Student: The target is a GTP-binding protein from Lachnospiraceae: CGHDHDADEVFDSIGLEVFKRVSRAKLEEILEEMAEGSAYGGIVRAKGMLQLEDGNWVNFDLVPEQVEIRDGEAENIGKFVVIGTELEKEKIKALFTA

The starting nanobody is: QVQLQESGGGLVQAGGSLRLSCAGSGRTISDFDMAWFRQAPGKEREFVSSIDASGDDIVYRDSVKGRFTIARDNAANAVYLQMNSLKPEDTAVYYCAAQGSDTLDVYWGQGTQVTVSS

Predicted complex (target, then binder):
């Protein structure tokens, strides 16, 4: 049974601008929490870039059960996009404040 | 919800100074990280400076370091940008922004025009 995959389906998404700086450890915790469960909805992908508290910029990418953080170039503002089904948008927005 | 109102913009000669104010209403800004951005015609909005909720983490865009100073006054529910040694390239609409203590929503002001003439 081959379900068509998802390139043409309409997923829900949320995009956020981020100028708060966070520690690398906090970013890792946030991303791992999103990747490991369904508390935030049916996340298919998250990606973005932001500045860490040490001043460095990073890019990050997330799919179910897999997280990657890479060095990135400086930007005017950080950005963070989550794509999936039945997203818990208010919970996602609160992750960086916990 | 927090509303932000900028003021203090205007026309100034190169080398001059202006002080921008950003007044918060609806909520106290004491728990928000605050920032100034600017946008010149035909350009992307760009970061100028930020100050975190505690006031301890202050960041400046390289091109304004030493000329601009950000400060917060939580008792007045306001953030300021002191701009000295202004240059024509500082001409832009300046926007105040707040990013939340309980959510990542960004709240933007309506902007105040700064024009630096040669």
């Amino acid at each position: 049974c081959g379900h068509d995959h998802d390139a043409d389906e309409v997923f829900d998404s949320i995009g956020l601008e981020v100028f708060k700086r966070v520690s690398r450890a906090k970013l890792e915790e946030i991303l791992e929490e999103m990747a490991e469960g369904s508390a935030y909805g049916g996340i298919v992908r998250a990606k973005g870039m932001l500045q860490l508290e040490d001043g460095n910029w990073v890019n990050f990418d997330l799919v179910p059960e897999q997280v990657e953080i890479r060095d990135g170039e400086a930007e005017n503002i950080g950005k963070f996009v989550v794509i999936g089904t039945e997203l818990e948008k208010e919970k996602i927005k609160a992750l960086f404040t916990a | 919800q927090v509303q932000l109102q900028e003021s203090g913009g205007g026309l100034v000669q190169a080398g001059g100074s202006l002080r921008l104010s950003c007044a918060g209403s609806g909520r106290t800004i004491s728990d928000f990280d605050m920032a100034w951005f600017r946008q010149a015609p035909g350009k992307e909005r760009e970061f100028v400076s930020s100050i975190d909720a505690s006031g301890d983490d202050i960041v400046y865009r390289d091109s304004v370091k030493g000329r601009f100073t950000i400060a917060r006054d939580n008792a007045a529910n306001a953030v300021y940008l002191q701009m000295n040694s202004l240059k024509p390239e500082d001409t832009a609409v300046y926007y105040c922004a707040a990013q939340g203590s309980d959510t990542l929503d960004v709240y933007w002001g309506q902007g105040t025009q700064v024009t630096v003439s040669s």

Tutor: None of these binders has been made or tested; structures and binding effects alike are predictions.

Student: Numbering sequentially, what do the nanobody swaps T28S and D33W do in CDR1? Thr28 has no steady contact; Asp33 forms a salt bridge with target Lys20.

Tutor: The pair is predicted to weaken binding greatly. The nanobody docks differently, with Trp33 against target Val44, Arg45 and Ile83 and Ser28 still free. Neither swap can be blamed alone.

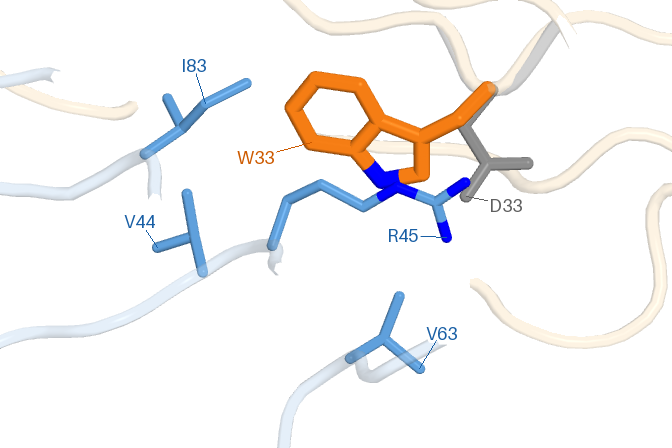
D33W near target Val44, Arg45 and Ile83, with the old binder overlaid on the new pose (old side chain gray, new orange, target blue). Each close-up shows one of several predicted models, with close polar atoms joined by dashes; the description keeps to bonds found in a majority of the models.

Student: And L104F with D105L in CDR3? Leu104 rests against target Leu16 and Phe96 and hydrogen-bonds to Lys93, backbone to backbone. Asp105 salt-bridges that lysine.

Tutor: This ranks far lower, with no reliable pose. Leucine cannot keep the salt bridge, and phenylalanine may be too bulky.

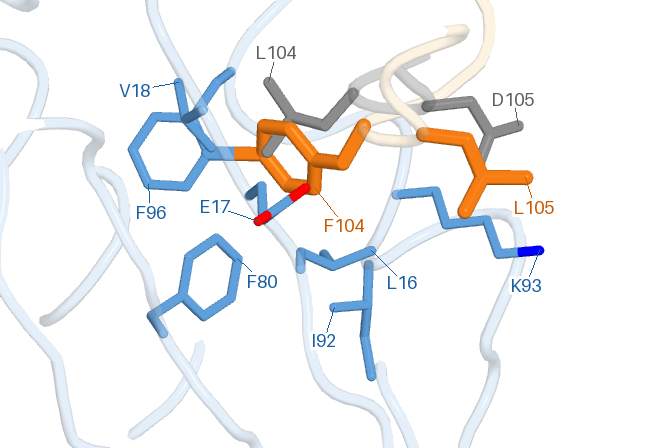
L104F and D105L near target Leu16, Lys93 and Phe96.

Student: What about L104D with V106R? Val106 lies against target Glu17.

Tutor: It is far inferior by the score, and its placement is uncertain. Arginine could pair with Glu17, but putting aspartate among hydrophobic residues is probably costly.

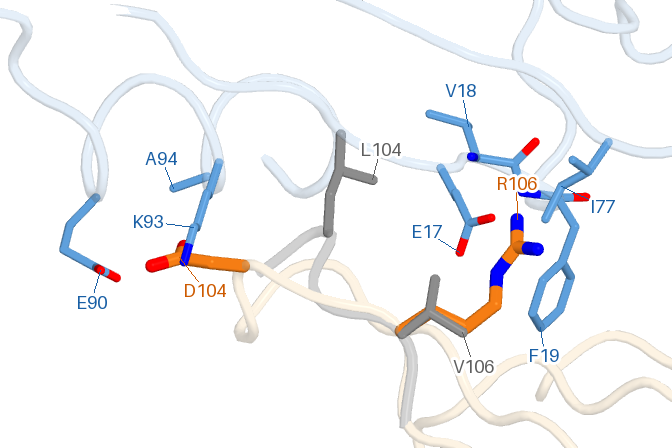
L104D and V106R, overlaid on the earlier pose, near target Glu17, Val18 and Lys93.

Student: Suppose D33S removes the bridge to target Lys20, while V59L enlarges a CDR2 residue that grazes target Arg21?

Tutor: The ranking is about level, so the starting design stays. Ser33 only brushes Phe19 and Lys20, while Leu59 settles against Arg21. The bridge may be dispensable, or the added packing may offset its loss.

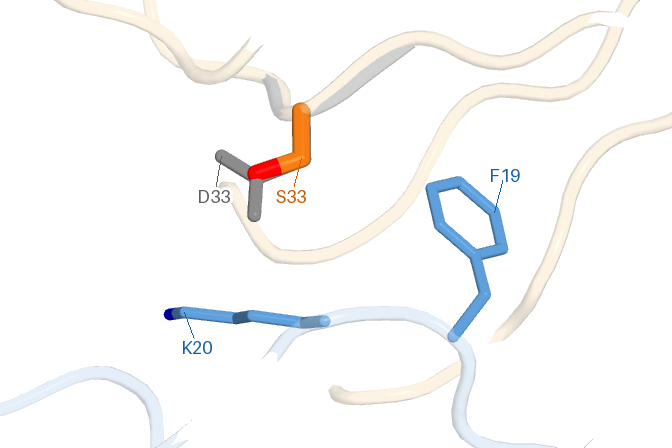
D33S beside target Phe19 and Lys20.

Student: How about A97G and G100I in CDR3? Ala97 contacts target Phe19; Gly100 skims Lys20 and Thr97.

Tutor: They are predicted to weaken binding sharply, leaving no trustworthy pose. Glycine gives up a packing methyl, and isoleucine may restrict the loop's bend.

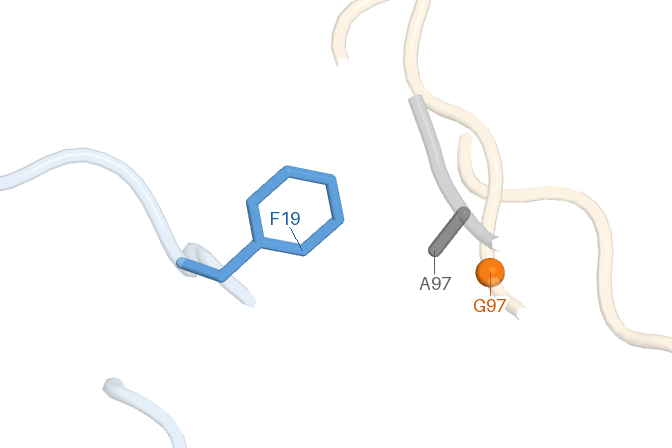
A97G beside target Phe19.

Student: And D52N with L104V? Asp52, in CDR2, has no lasting contact; Leu104 sits against target Leu16 and Phe96.

Tutor: This ranks higher and becomes the current lead. Val104 keeps those contacts and the backbone bond, and also packs against Val18 and Lys93. A compact branched side chain may fit well here, though Asn52, still out of contact, could help by removing a charge.

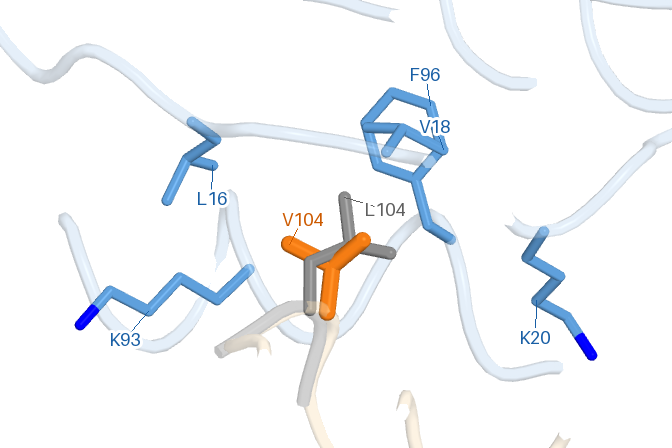
L104V among target Leu16, Val18, Lys93 and Phe96.

Student: On that lead, what of D57L, A98P and D105Q? The aspartates bridge to target Arg21 and Lys93, respectively; Ala98 grazes Phe19.

Tutor: The variant ranks much lower and cannot be placed reliably. Losing those charge pairs could explain it, as could proline distorting the base of CDR3.

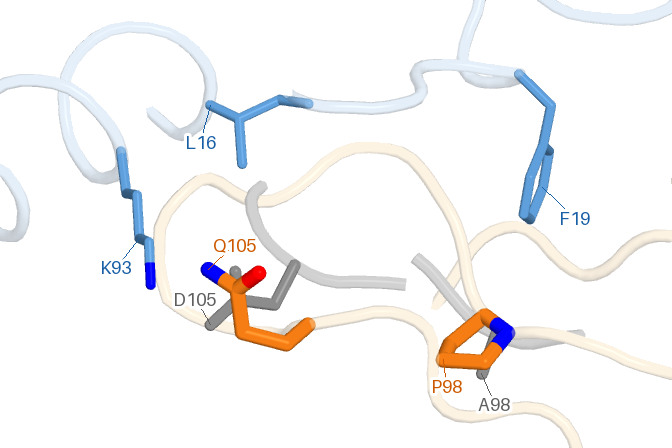
D105Q and A98P, overlaid on the earlier pose, near target Leu16, Phe19 and Lys93.

Student: What if A98P comes with D102S, T103V and V104F? Asp102 brushes target Ala94 and Thr97, Thr103 brushes Lys93 and Thr97, and Val104 fills the Leu16 patch.

Tutor: That is far inferior to the current lead by the score, without a dependable pose. Pro98 and Phe104 each recur from poorly ranked variants, making them suspects, though neither is isolated.

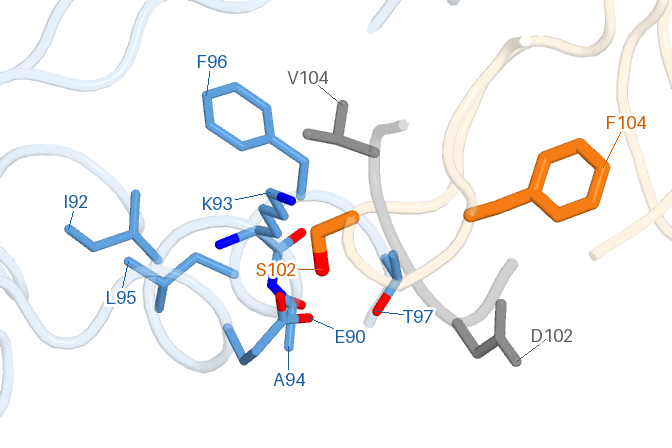
V104F and D102S, overlaid on the earlier pose, near target Lys93, Phe96 and Thr97.

Student: And A97P, Q99A, T103S and D105Q? Ala97 meets target Phe19, while Thr103 and Asp105 adjoin Lys93. Gln99 lies along Val18, Phe19 and Lys20, hydrogen-bonding to the backbone of Glu17, Phe19 and Lys20.

Tutor: These are predicted to weaken binding severely, and the pose is unresolved. Alanine lacks the amide that grips that backbone, a plausible cause alongside the proline and the lost charge.

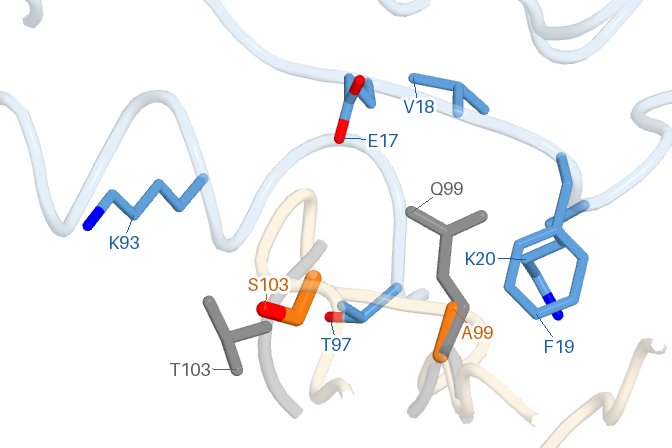
Q99A and T103S, overlaid on the earlier pose, near target Glu17, Phe19, Lys20 and Lys93.

Student: What about D33W, T103N and V106L? Asp33 pairs with target Lys20, Thr103 grazes Lys93 and Thr97, and Val106 now touches Glu17 and Phe19.

Tutor: The set is predicted to strengthen binding and becomes the current lead. Trp33 covers Phe19 and Lys20, Asn103 leans on Lys93, and Leu106 keeps valine's partners. Binder Gly100, Ser101 and Asn103 gain backbone-mediated hydrogen bonds with Lys20, while Asp105 loses packing on Lys93 and Trp108 on Ile77. Aromatic packing and those bonds probably outweigh the losses. D33W fared very differently earlier, so its context seems to matter.

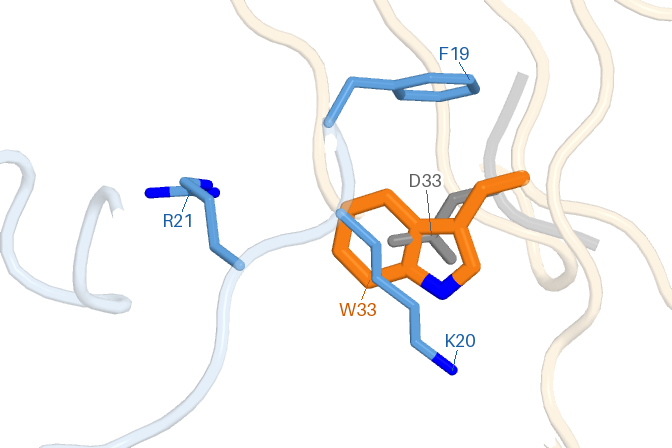
D33W beside target Phe19, Lys20 and Arg21.

Student: From there, what do W33E, A98L, Q99I and N103W do? The old residues all touch target Phe19 or Lys20, and Gln99 bonds to the backbone there.

Tutor: They rank far lower, with no credible pose. Removing Trp33's ring and Gln99's amide while adding bulk nearby probably disrupts that fit.

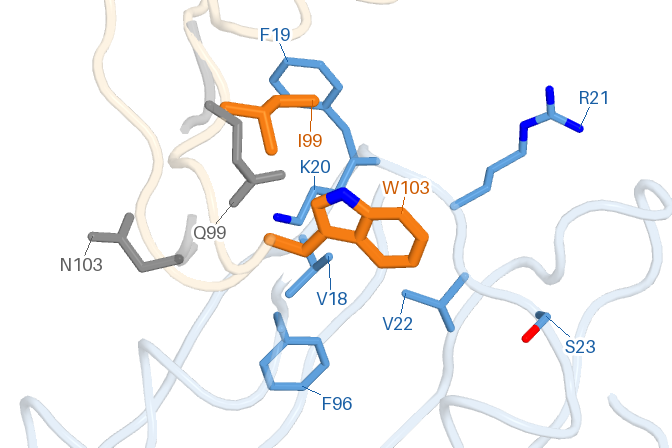
N103W and Q99I, overlaid on the earlier pose, near target Val18, Phe19, Lys20 and Phe96.

Student: And A97Y, S101R, D102S and V104G? Ala97 contacts target Phe19, Ser101 bonds with Lys20, Asp102 skims Lys20, Ala94 and Thr97, and Val104 occupies the Leu16 patch.

Tutor: By the score, this is far inferior, and its docking is uncertain. Glycine would leave the patch empty, tyrosine may crowd Phe19, and arginine may repel Lys20.

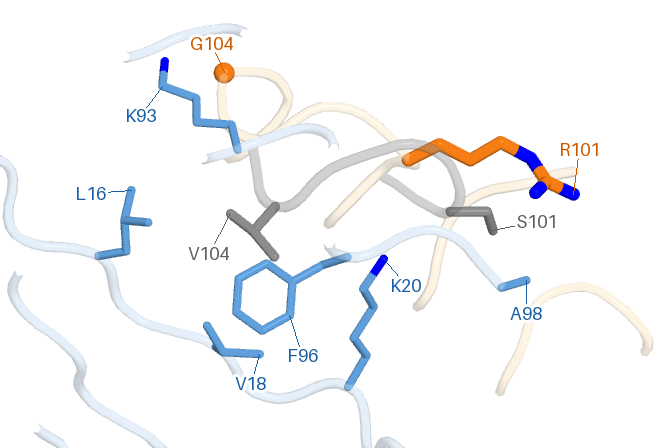
V104G and S101R, overlaid on the earlier pose, near target Leu16, Lys20 and Phe96.

Student: How about W33D with V104D? Trp33 covers target Phe19 and Lys20; Val104 contacts Leu16, Val18, Lys93 and Phe96.

Tutor: The pair is predicted to weaken binding greatly. Asp33 still meets Phe19 and Lys20, but Asp104 leaves its patch and only grazes Thr97. Hydrogen bonds from binder Gly100 and Ser101 to Lys20, and Phe47 to Asn76, disappear. Since earlier leads carried Asp33, the charge at 104 is the likelier cause.

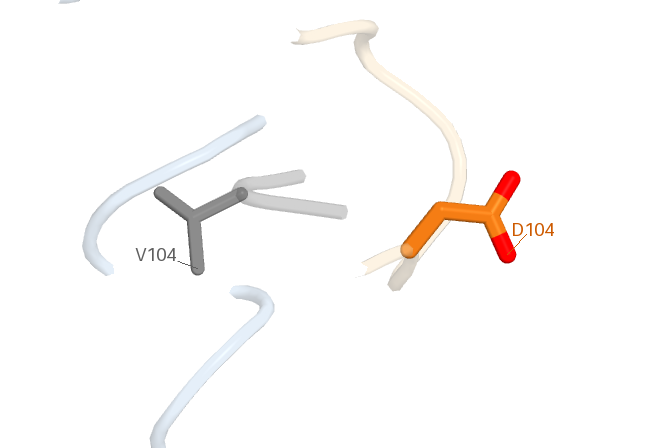
V104D, with the old binder overlaid on the new pose and no target residue close enough to draw.

Student: What of I58A, S101V, D102Y and V104I? Ile58, in CDR2, has no steady partner. Ser101 bonds with target Lys20, Asp102 brushes Lys20, Ala94 and Thr97, and Val104 sits in the Leu16 patch.

Tutor: This ranks higher and becomes the current lead. Ile104 keeps valine's contacts and reaches Phe80, perhaps filling the patch more completely. Val101 retains the backbone bond, Tyr102 only skims Ala94 and Thr97, and Ala58 stays clear. Binder Ser50 also gains a hydrogen bond to Arg21, so no single swap earns the credit.

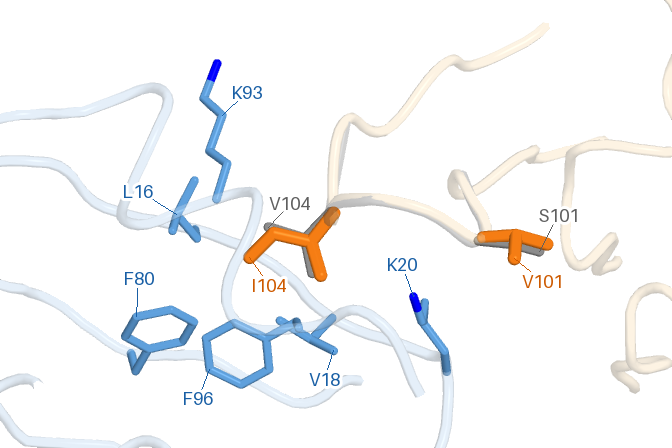
V104I and S101V near target Leu16, Lys20, Phe80 and Phe96.

Student: And M34F, S50A and N103D? Met34 grazes target Phe19, Ser50 touches Phe19 and bonds to Arg21, and Asn103 rests on Lys93.

Tutor: The variant ranks far lower, and no pose is convincing. Alanine cannot make serine's side-chain hydrogen bond, and Phe34 may disturb the nanobody's core. Offering Lys93 another acid does not rescue it.

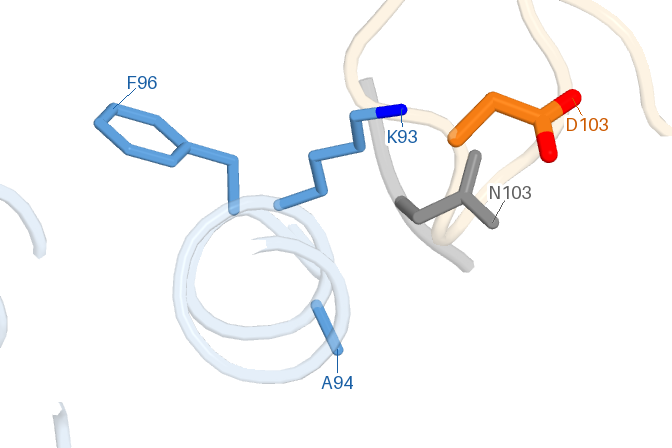
N103D, overlaid on the earlier pose, near target Lys93, Ala94 and Phe96.

Student: What about V59Y, A98S and N103F? Val59 now lies against target Arg21, Ala98 sits at the base of CDR3, and Asn103 meets Lys93.

Tutor: They are far inferior by the score, with no settled pose. The rings may be too large, but the contacts do not establish a cause.

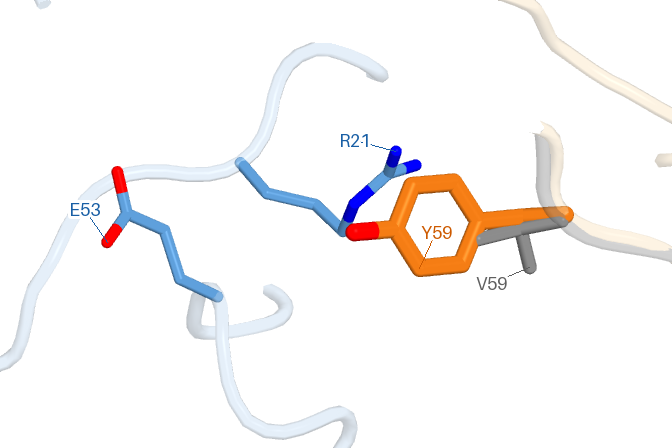
V59Y, overlaid on the earlier pose, near target Arg21 and Glu53.

Student: Which design is best overall?

Tutor: The current lead, carrying D33W, D52N, I58A, S101V, D102Y, T103N, L104I and V106L. It ranks far higher than the start, with a confidently predicted interface: QVQLQESGGGLVQAGGSLRLSCAGSGRTISDFWMAWFRQAPGKEREFVSSINASGDDAVYRDSVKGRFTIARDNAANAVYLQMNSLKPEDTAVYYCAAQGVYNIDLYWGQGTQVTVSS

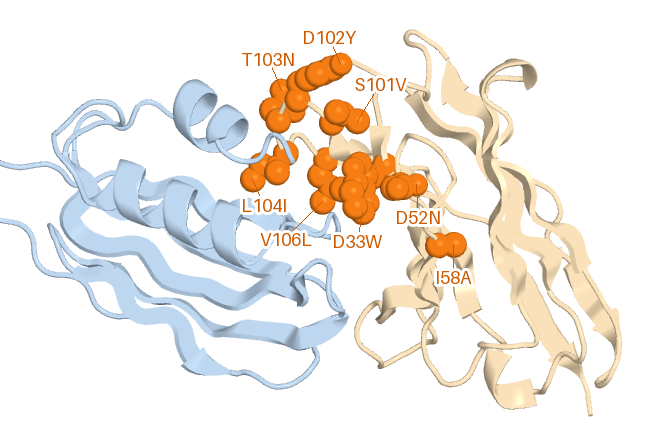
The final complex, with the target pale blue, the binder pale orange and side chains differing from the start as orange spheres.

Student: So what does this target want?

Tutor: The predictions favor a branched aliphatic residue at binder position 104, isoleucine in the best design, against target Leu16, Val18, Phe80, Lys93 and Phe96. They favor hydrophobic cover for target Phe19 from Trp33, Ala35, Phe37 and Leu106, with Gln99's amide bonding to the target backbone and positions 100 and 101 using their backbone to hold Lys20. The best design also keeps Ser50 and Asp57 for target Arg21, and Asp105 for Lys93, despite the like charge of target Glu90 nearby.

They disfavor variants with aspartate, glycine or phenylalanine at 104, proline at 97 or 98, large rings at 103, or loss of Gln99 or Asp105. Those swaps always came with others, so each warning remains an inference.